Substitutions in a minibinder against a DinB-like domain-containing protein

The target was a DinB-like domain-containing protein from Chitinophagaceae.

Target sequence: MENAIDKAHFLQNEYTKKIAQIPAGTAPKWGKMNVQQMIEHMSDYVRIANGRTAMEIVTEEGMIPRMQAFLASDKPFKENTPNVLMADTPPPVRNESHEAAIAELQGEVDHFIHVHTTQPDTTLANPFFGHLNFEQQLQLLYKHSTHHLRQFGVE

Starting minibinder sequence: MDFSREFLILVLQLADLQGDGDDEDIIFMLESLLRYLEEHFDPDDPRDVMIIRRLRELLESYKRRESRSRRERDE

The two are predicted to dock like this:
């Protein structure tokens, strides 16, 4: 899936349907998140991309072009790099159910598409990649969404 | 562990990106994140302190791995 239109269609119309196919008790292939923690993790990412969560940029200004070049690569995020950061505890869940978490994620994705299609010049800050336009946000969210589907055995 | 939402988002974003780029890119991201967190963490919160320590350990692991890889390519 290589173009922005296909990525937007996937995120808005296919992603949560694929998530819904994952039984709530499915163990991840790597990492420590359960399915609901992964869904809520993705909602947090989408809120950065849709502007509901404002984030400071942590990357030094001179390195932003290099980080954006890294993002522009079509390489998927790699599986199961040892990650001591998450060895103990993923964030606790906030939704009462798996279904409520899916509904939250769909709402954030719908808002993301709405914001960027109604205001196409919008750029929003990502902590590591700097100010991203719609195509760059789609690239990042597509990489994250497919990464976490693979984490739970979905292609 | 009770992390601030923004702190947890930063940590999880780095964890997801780990391993996709060159080790040099990951080292840079870790250094950037550590600098930011060291300016904002609560030194009296043991969870903040623990996360910073783990990030430093991870950074050293990547630096050691990068040094070994350069020697192997140069030989």
């Amino acid at each position: 899936m290589e173009n922005a239109i296909d990525k937007a269609h996937f995120l808005q119309n296919e992603y949560t349907k694929k998530i819904a196919q994952i039984p709530a008790g499915t163990a991840p292939k790597w990492g420590k998140m359960n399915v609901q923690q992964m869904i809520e993790h993705m909602s947090d990412y989408v809120r950065i991309a849709n502007g509901r969560t404002a984030m400071e940029i942590v990357t030094e200004e001179g390195m932003i072009p290099r980080m954006q070049a890294f993002l522009a690569s079509d390489k998927p995020f790699k599986e199961n790099t040892p990650n001591v950061l998450m060895a103990d505890t993923p964030p606790p869940v906030r939704n009462e159910s798996h279904e409520a978490a899916i509904a939250e994620l769909q709402g954030e994705v719908d808002h993301f598409i709405h914001v960027h299609t109604t205001q196409p010049d919008t750029t929003l800050a990502n902590p590591f990649f700097g100010h991203l336009n719609f195509e760059q946000q789609l690239q990042l969210l597509y990489k994250h969404s497919t990464h976490h589907l693979r984490q739970f055995g979905v292609e | 562990m009770d992390f601030s939402r923004e702190f947890l988002i930063l940590v999880l974003q780095l964890a997801d990106l780990q391993g996709d780029g060159d080790d040099e890119d990951i080292i840079f991201m870790l250094e950037s994140l550590l600098r930011y967190l060291e300016e904002h963490f609560d030194p009296d919160d043991p969870r903040d302190v623990m996360i910073i320590r783990r990030l430093r350990e991870l950074l050293e692991s990547y630096k050691r791995r990068e040094s070994r890889s350069r020697r192997e390519r140069d030989e």

All structures and all statements about binding here come from computed predictions, not from measurement.

Trial 1. The substitution L8V scored about level with the starting design. Leucine 8, in the binder's first helix, rested against target P91, whereas the shorter valine only grazed it. A close fit there appeared to matter little, and the starting design remained the current lead.

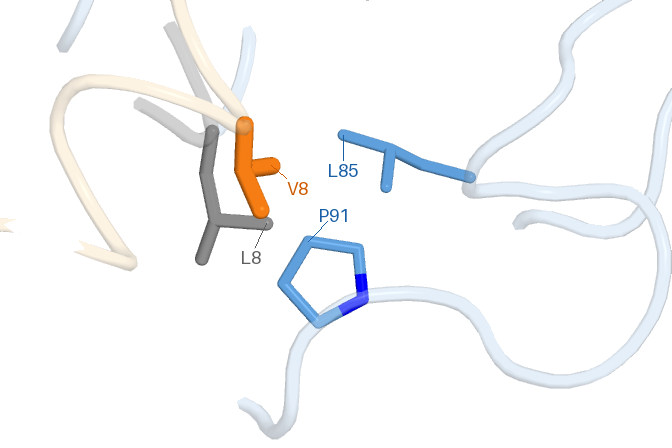
Binder substitution L8V beside target L85 and P91, with the old side chain in gray, the new one in orange and target residues in blue. These views use one predicted model apiece and draw its polar contacts as dashes; the description keeps to bonds found in a majority of the models.

Trial 2. A15L left predicted affinity essentially unchanged. The alanine, also in the first helix, lay just within reach of target N83. The variant could not be placed reliably on the target, so the leucine's contacts were unknown, and it was not retained.

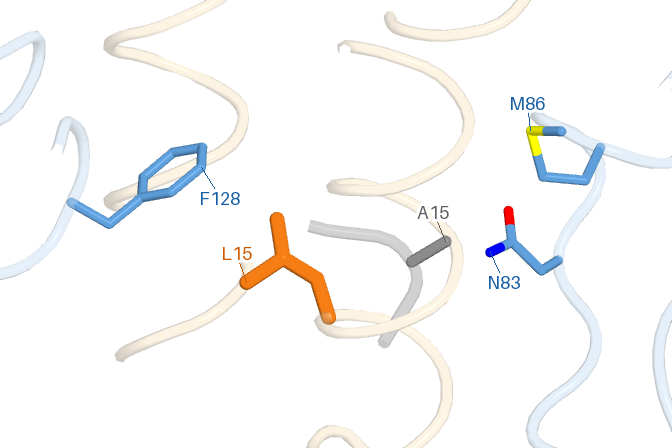
A15L laid onto the earlier design's pose, with target N83, M86 and F128.

Trial 3. Together, L14V, M29F, L55E and Y62L were predicted to impair binding. Binder L14 had contacted target F128, M29 had lain against target M67 and F128, and L55 against target L85, while Y62 had no consistent partner. Nonpolar contacts on all three helices were thus at stake, but the variant's pose was uncertain and no single substitution could be blamed. The set was discarded.

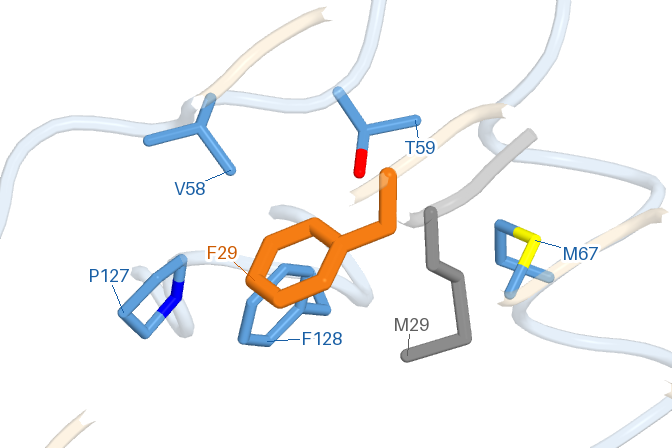
M29F laid onto the earlier design's pose, with target V58, T59, M67, P127 and F128.

Trial 4. With L58I, predicted affinity fell. Leucine 58, in the third helix, had covered V84 and L85 in a target loop. Isoleucine is equally nonpolar but branches nearer the backbone, so the site may depend on leucine's shape and reach. No dependable pose was available to check this, and leucine was kept.

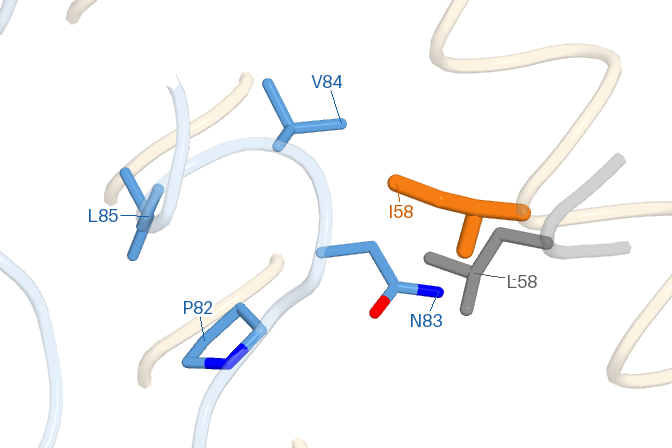
L58I with target P82, N83, V84 and L85.

Trial 5. S32F was computed to be roughly neutral. The serine, in the second helix, had only skimmed target V58, T59 and E60. The aromatic ring brought no evident benefit, although the variant's placement was too uncertain to show where it went. The current lead stood.

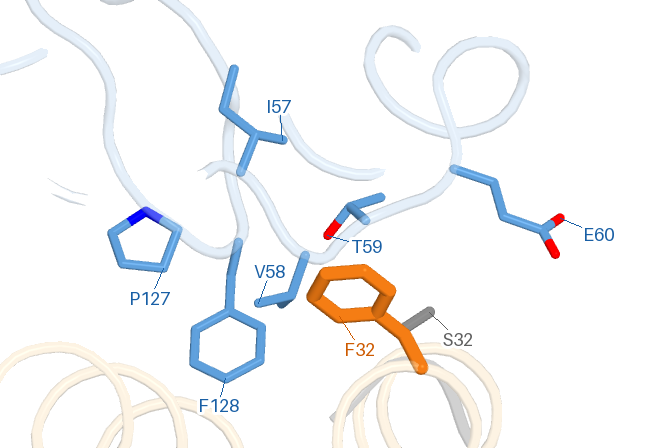
S32F laid onto the earlier design's pose, with target I57, V58, T59, E60, P127 and F128.

Trial 6. The L55K variant scored below the current lead and was set aside. Binder L55 had made a hydrophobic contact with target L85, a poor partner for a charged group. The new pose was unresolved, but the result, like that of the set containing L55E, was consistent with a preference for a nonpolar side chain here.

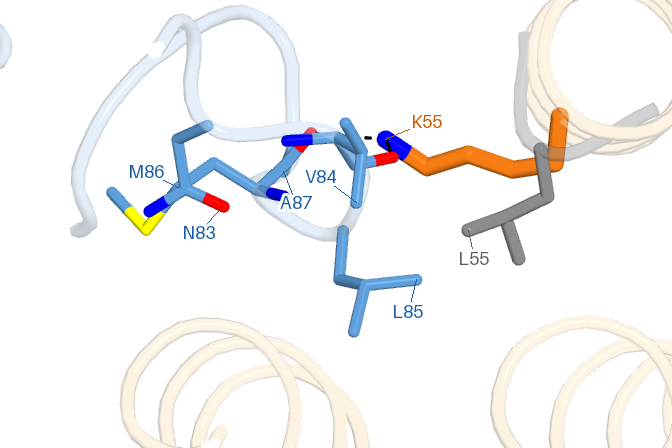
L55K with target N83, V84, L85, M86 and A87.

Trial 7. D20W was predicted to improve binding. The aspartate, in the loop after the binder's first helix, had sat against target F70 and F77. Tryptophan kept the contact with F70 and extended across target M63, R66 and M67, a largely nonpolar surface that probably suited an indole ring better than a carboxylate. The backbones of binder A15 and G19 also gained hydrogen bonds to target T81 and K75, respectively, although binder L12 and L14 lost some contacts. This variant became the current lead.

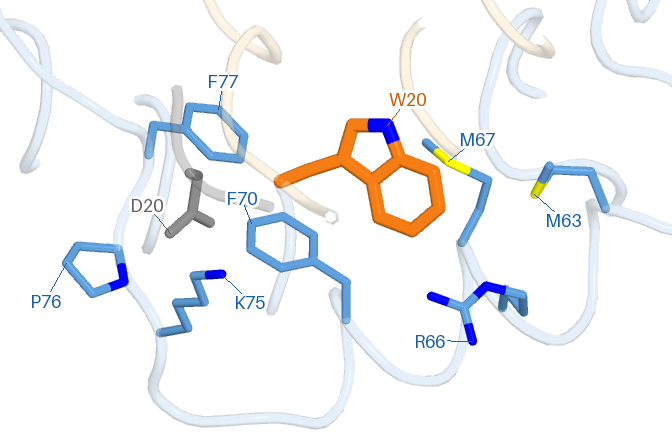
D20W with target M63, R66, M67, F70, K75, P76 and F77.

Trial 8. Predicted affinity rose with D16Y. The aspartate, in the first helix, had touched target F77 and hydrogen-bonded to target H144 and H148. Tyrosine preserved these interactions, laid its ring against target H144 and H147, and formed a backbone-to-backbone hydrogen bond with target K78. The gain plausibly came from filling more of this histidine-rich site while still offering a polar tip. Y16 was carried forward.

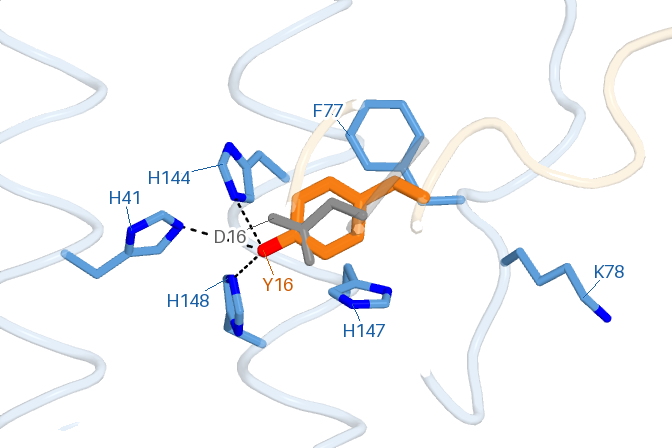
D16Y with target H41, F77, K78, H144, H147 and H148.

Trial 9. F28Q was computed to be favorable and joined the current lead. The phenylalanine, in the second helix, had contacted target E60 and M63, while glutamine contacted only M63, and binder G19 lost its hydrogen bond to target K75. The contacts did not explain the gain, though a polar side chain may be better accommodated near the acidic E60.

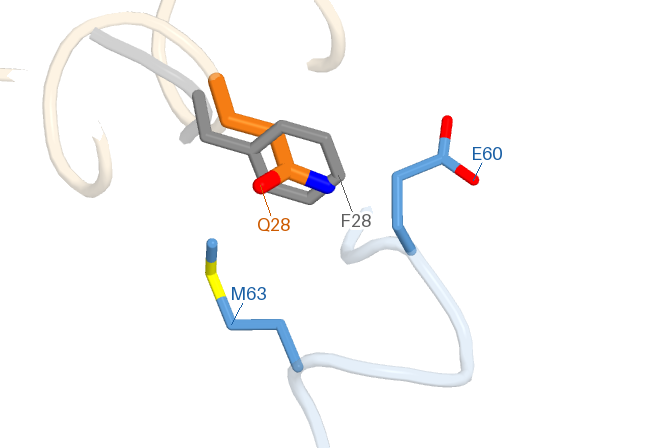
F28Q with target E60 and M63.

Trial 10. The combination of L10Q, V11E, R35Y and L55I scored far below the current lead, and none was adopted. Binder L10 had nestled against target M55, P127 and F128, and V11 against target L85. In the variant's different pose, Q10 hydrogen-bonded to target H41 and E11 to target Y45. Binder I55 still met target L85, while Y35 lacked even the arginine's faint contact with target E60. Making the first helix's nonpolar face polar may have displaced the binder, but the substitutions were not tested separately.

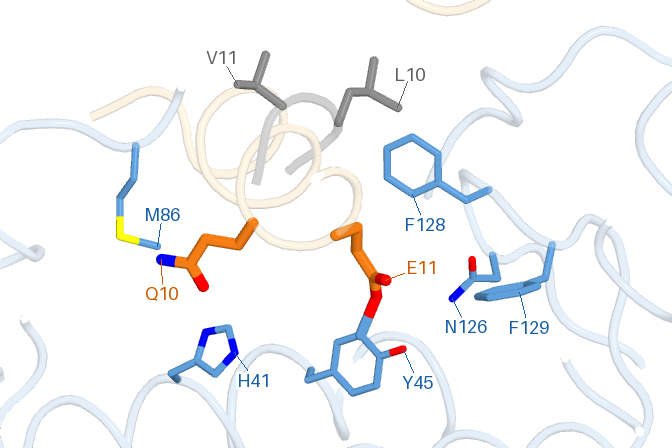
L10Q and V11E, with the old binder laid onto the new pose, among target H41, Y45, M86, N126, F128 and F129.

Trial 11. G19Y was expected to give a much weaker binder. The loop glycine had no steady target contact, and tyrosine merely brushed target K78. The pose shifted, separating binder R5 from target P91 and P92, and binder E6 from target M55. Glycine may permit a backbone turn that bulkier residues disfavor, and it was retained.

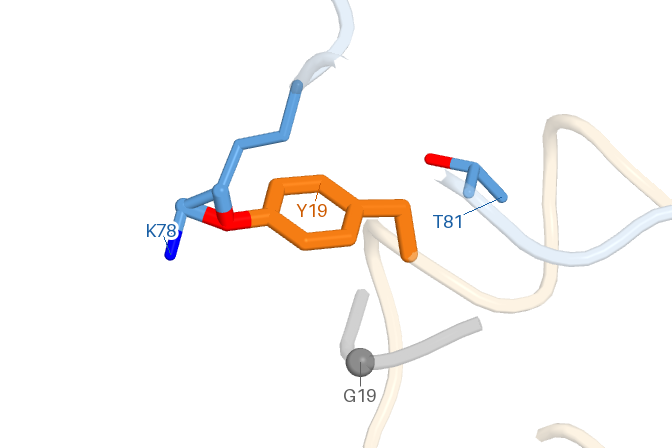
G19Y with target K78 and T81.

Trial 12. Predicted affinity fell sharply with L17E. Leucine 17, at the end of the first helix, had been enclosed by target M67, F70, F128 and F129. Glutamate instead lay loosely near target K78 and T81, and as the binder shifted, its R5 lost the salt bridge to target D44. The hydrophobic cluster probably could not accommodate a charge, and the current lead was unchanged.

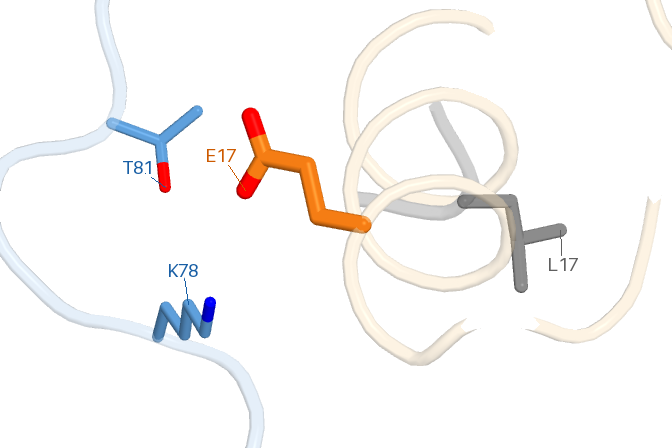
L17E, with the old binder laid onto the new pose, beside target K78 and T81.

Trial 13. M50R made no appreciable difference to predicted binding. The methionine, in the third helix, had leaned on target D88, and arginine formed a salt bridge with it. Such pairs can yield little when they compete with water, which might explain the result. Methionine stayed.

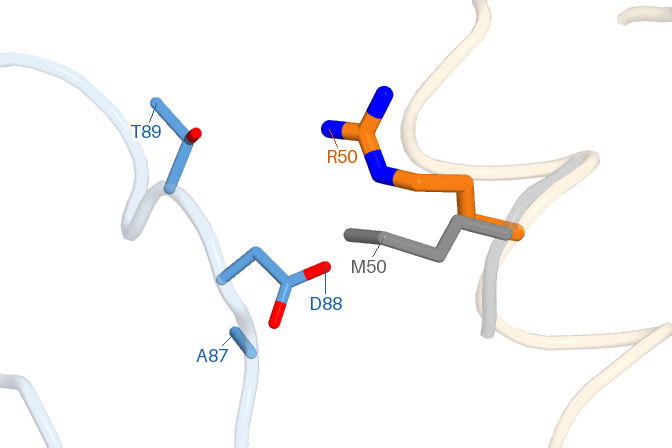
M50R with target A87, D88 and T89.

Trial 14. A variant carrying A15Q, E31K, L33V and I51V scored above the current lead and replaced it. Where binder A15 had simply touched target T81, Q15 hydrogen-bonded to T81 and to the backbone of target P82. Binder V51 settled against target L85, which the isoleucine had only grazed. Binder V33 preserved the contact with target F128, and position 31 had no steady partner before or after. The glutamine's bonds offered an attractive explanation, but the gain could be assigned only to the whole set.

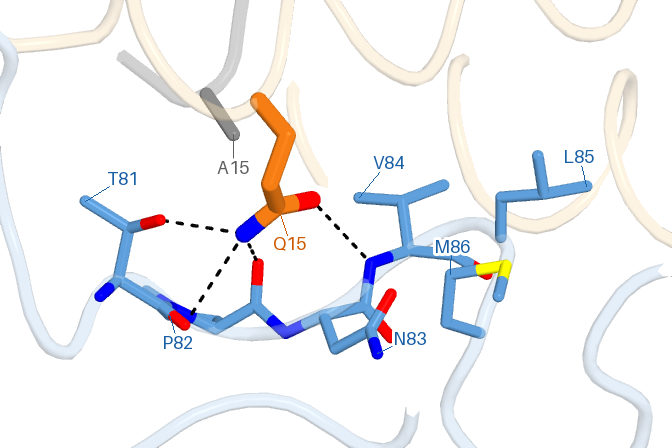
A15Q with target T81, P82, N83, V84, L85 and M86.

Trial 15. L58A was computed to be unfavorable and was not kept. The leucine had rested on target V84, whereas alanine made only a glancing contact with target L85. Binder R54 also lost its hydrogen bond to the backbone of target V84. Together with L58I, this suggested that the site needed leucine's particular reach and shape as well as its hydrophobicity.

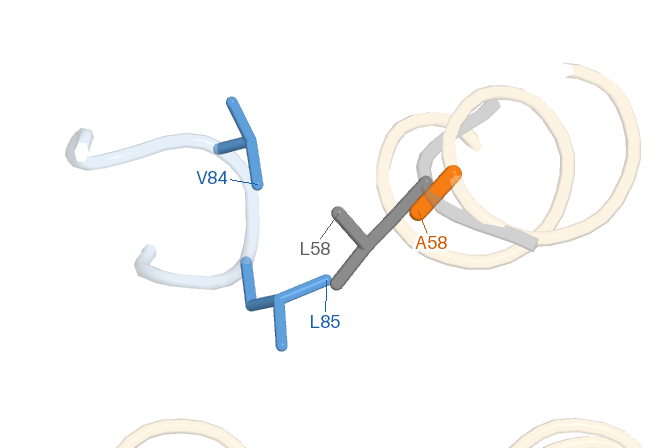
L58A with target V84 and L85.

Trial 16. R5N, E6P, L17Y and R35K together were predicted to impair binding severely. Binder N5 lost the arginine's salt bridge with target D44. Binder Y17 hydrogen-bonded to target Y45 and still met target F77, F128 and F129, but gave up M67 and F70. Binder P6 stayed against target M55, though proline can distort a helix, and K35 had no consistent partner. Any of these changes might have contributed, and all were discarded.

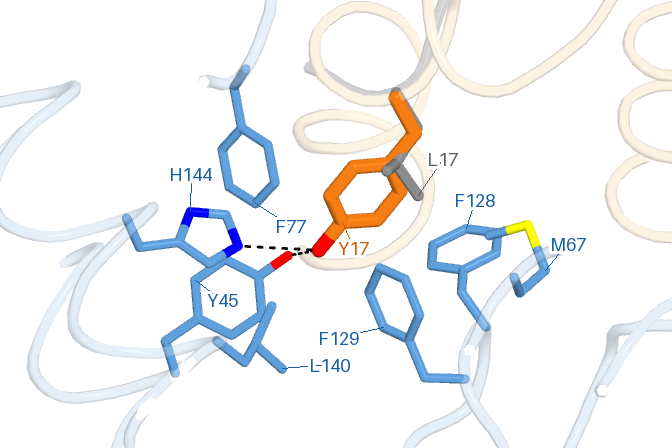
L17Y with target Y45, M67, F77, F128, F129, L140 and H144.

The best design overall came from trial 14 and carried A15Q, D16Y, D20W, F28Q, E31K, L33V and I51V. It was expected to be a much stronger binder than the starting design, and its interface was modelled with confidence.

Final sequence: MDFSREFLILVLQLQYLQGWGDDEDIIQMLKSVLRYLEEHFDPDDPRDVMVIRRLRELLESYKRRESRSRRERDE

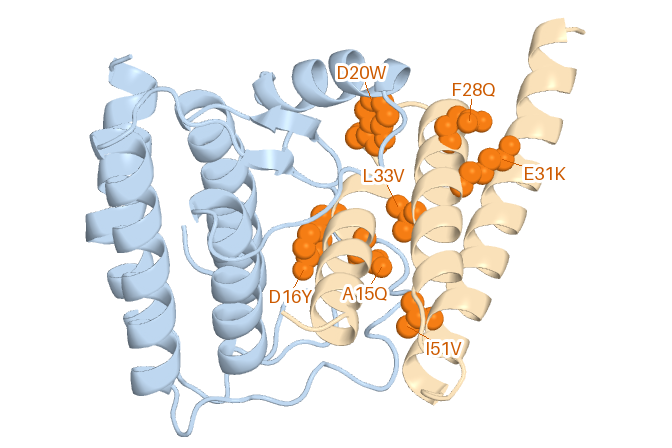
The final complex, with the target in pale blue, the binder in pale orange and side chains that differ from the start as orange spheres.

The predictions favored an interface built on the binder's first helix and the following loop. The clearest support was for tyrosine at position 16 among target H144, H147 and H148, leucine at 17 in the cluster around target M67, F70, F128 and F129, and tryptophan at 20 across target M63, R66, M67 and F70. Glycine was preferred at 19, and glutamine over phenylalanine at 28. On the third helix, leucines at 55 and 58 suited the target loop bearing V84 and L85.

Evidence from combined substitutions also pointed, less firmly, to nonpolar binder residues at 10 and 11, arginine at 5 opposite target D44, and glutamine at 15 beside target T81 and P82. The substitutions tried alone at binder positions 8, 32 and 50 offered no predicted advantage. The changes to avoid, on these predictions, were a charge at 17 or 55, a bulky residue at 19, and a smaller or β-branched side chain at 58.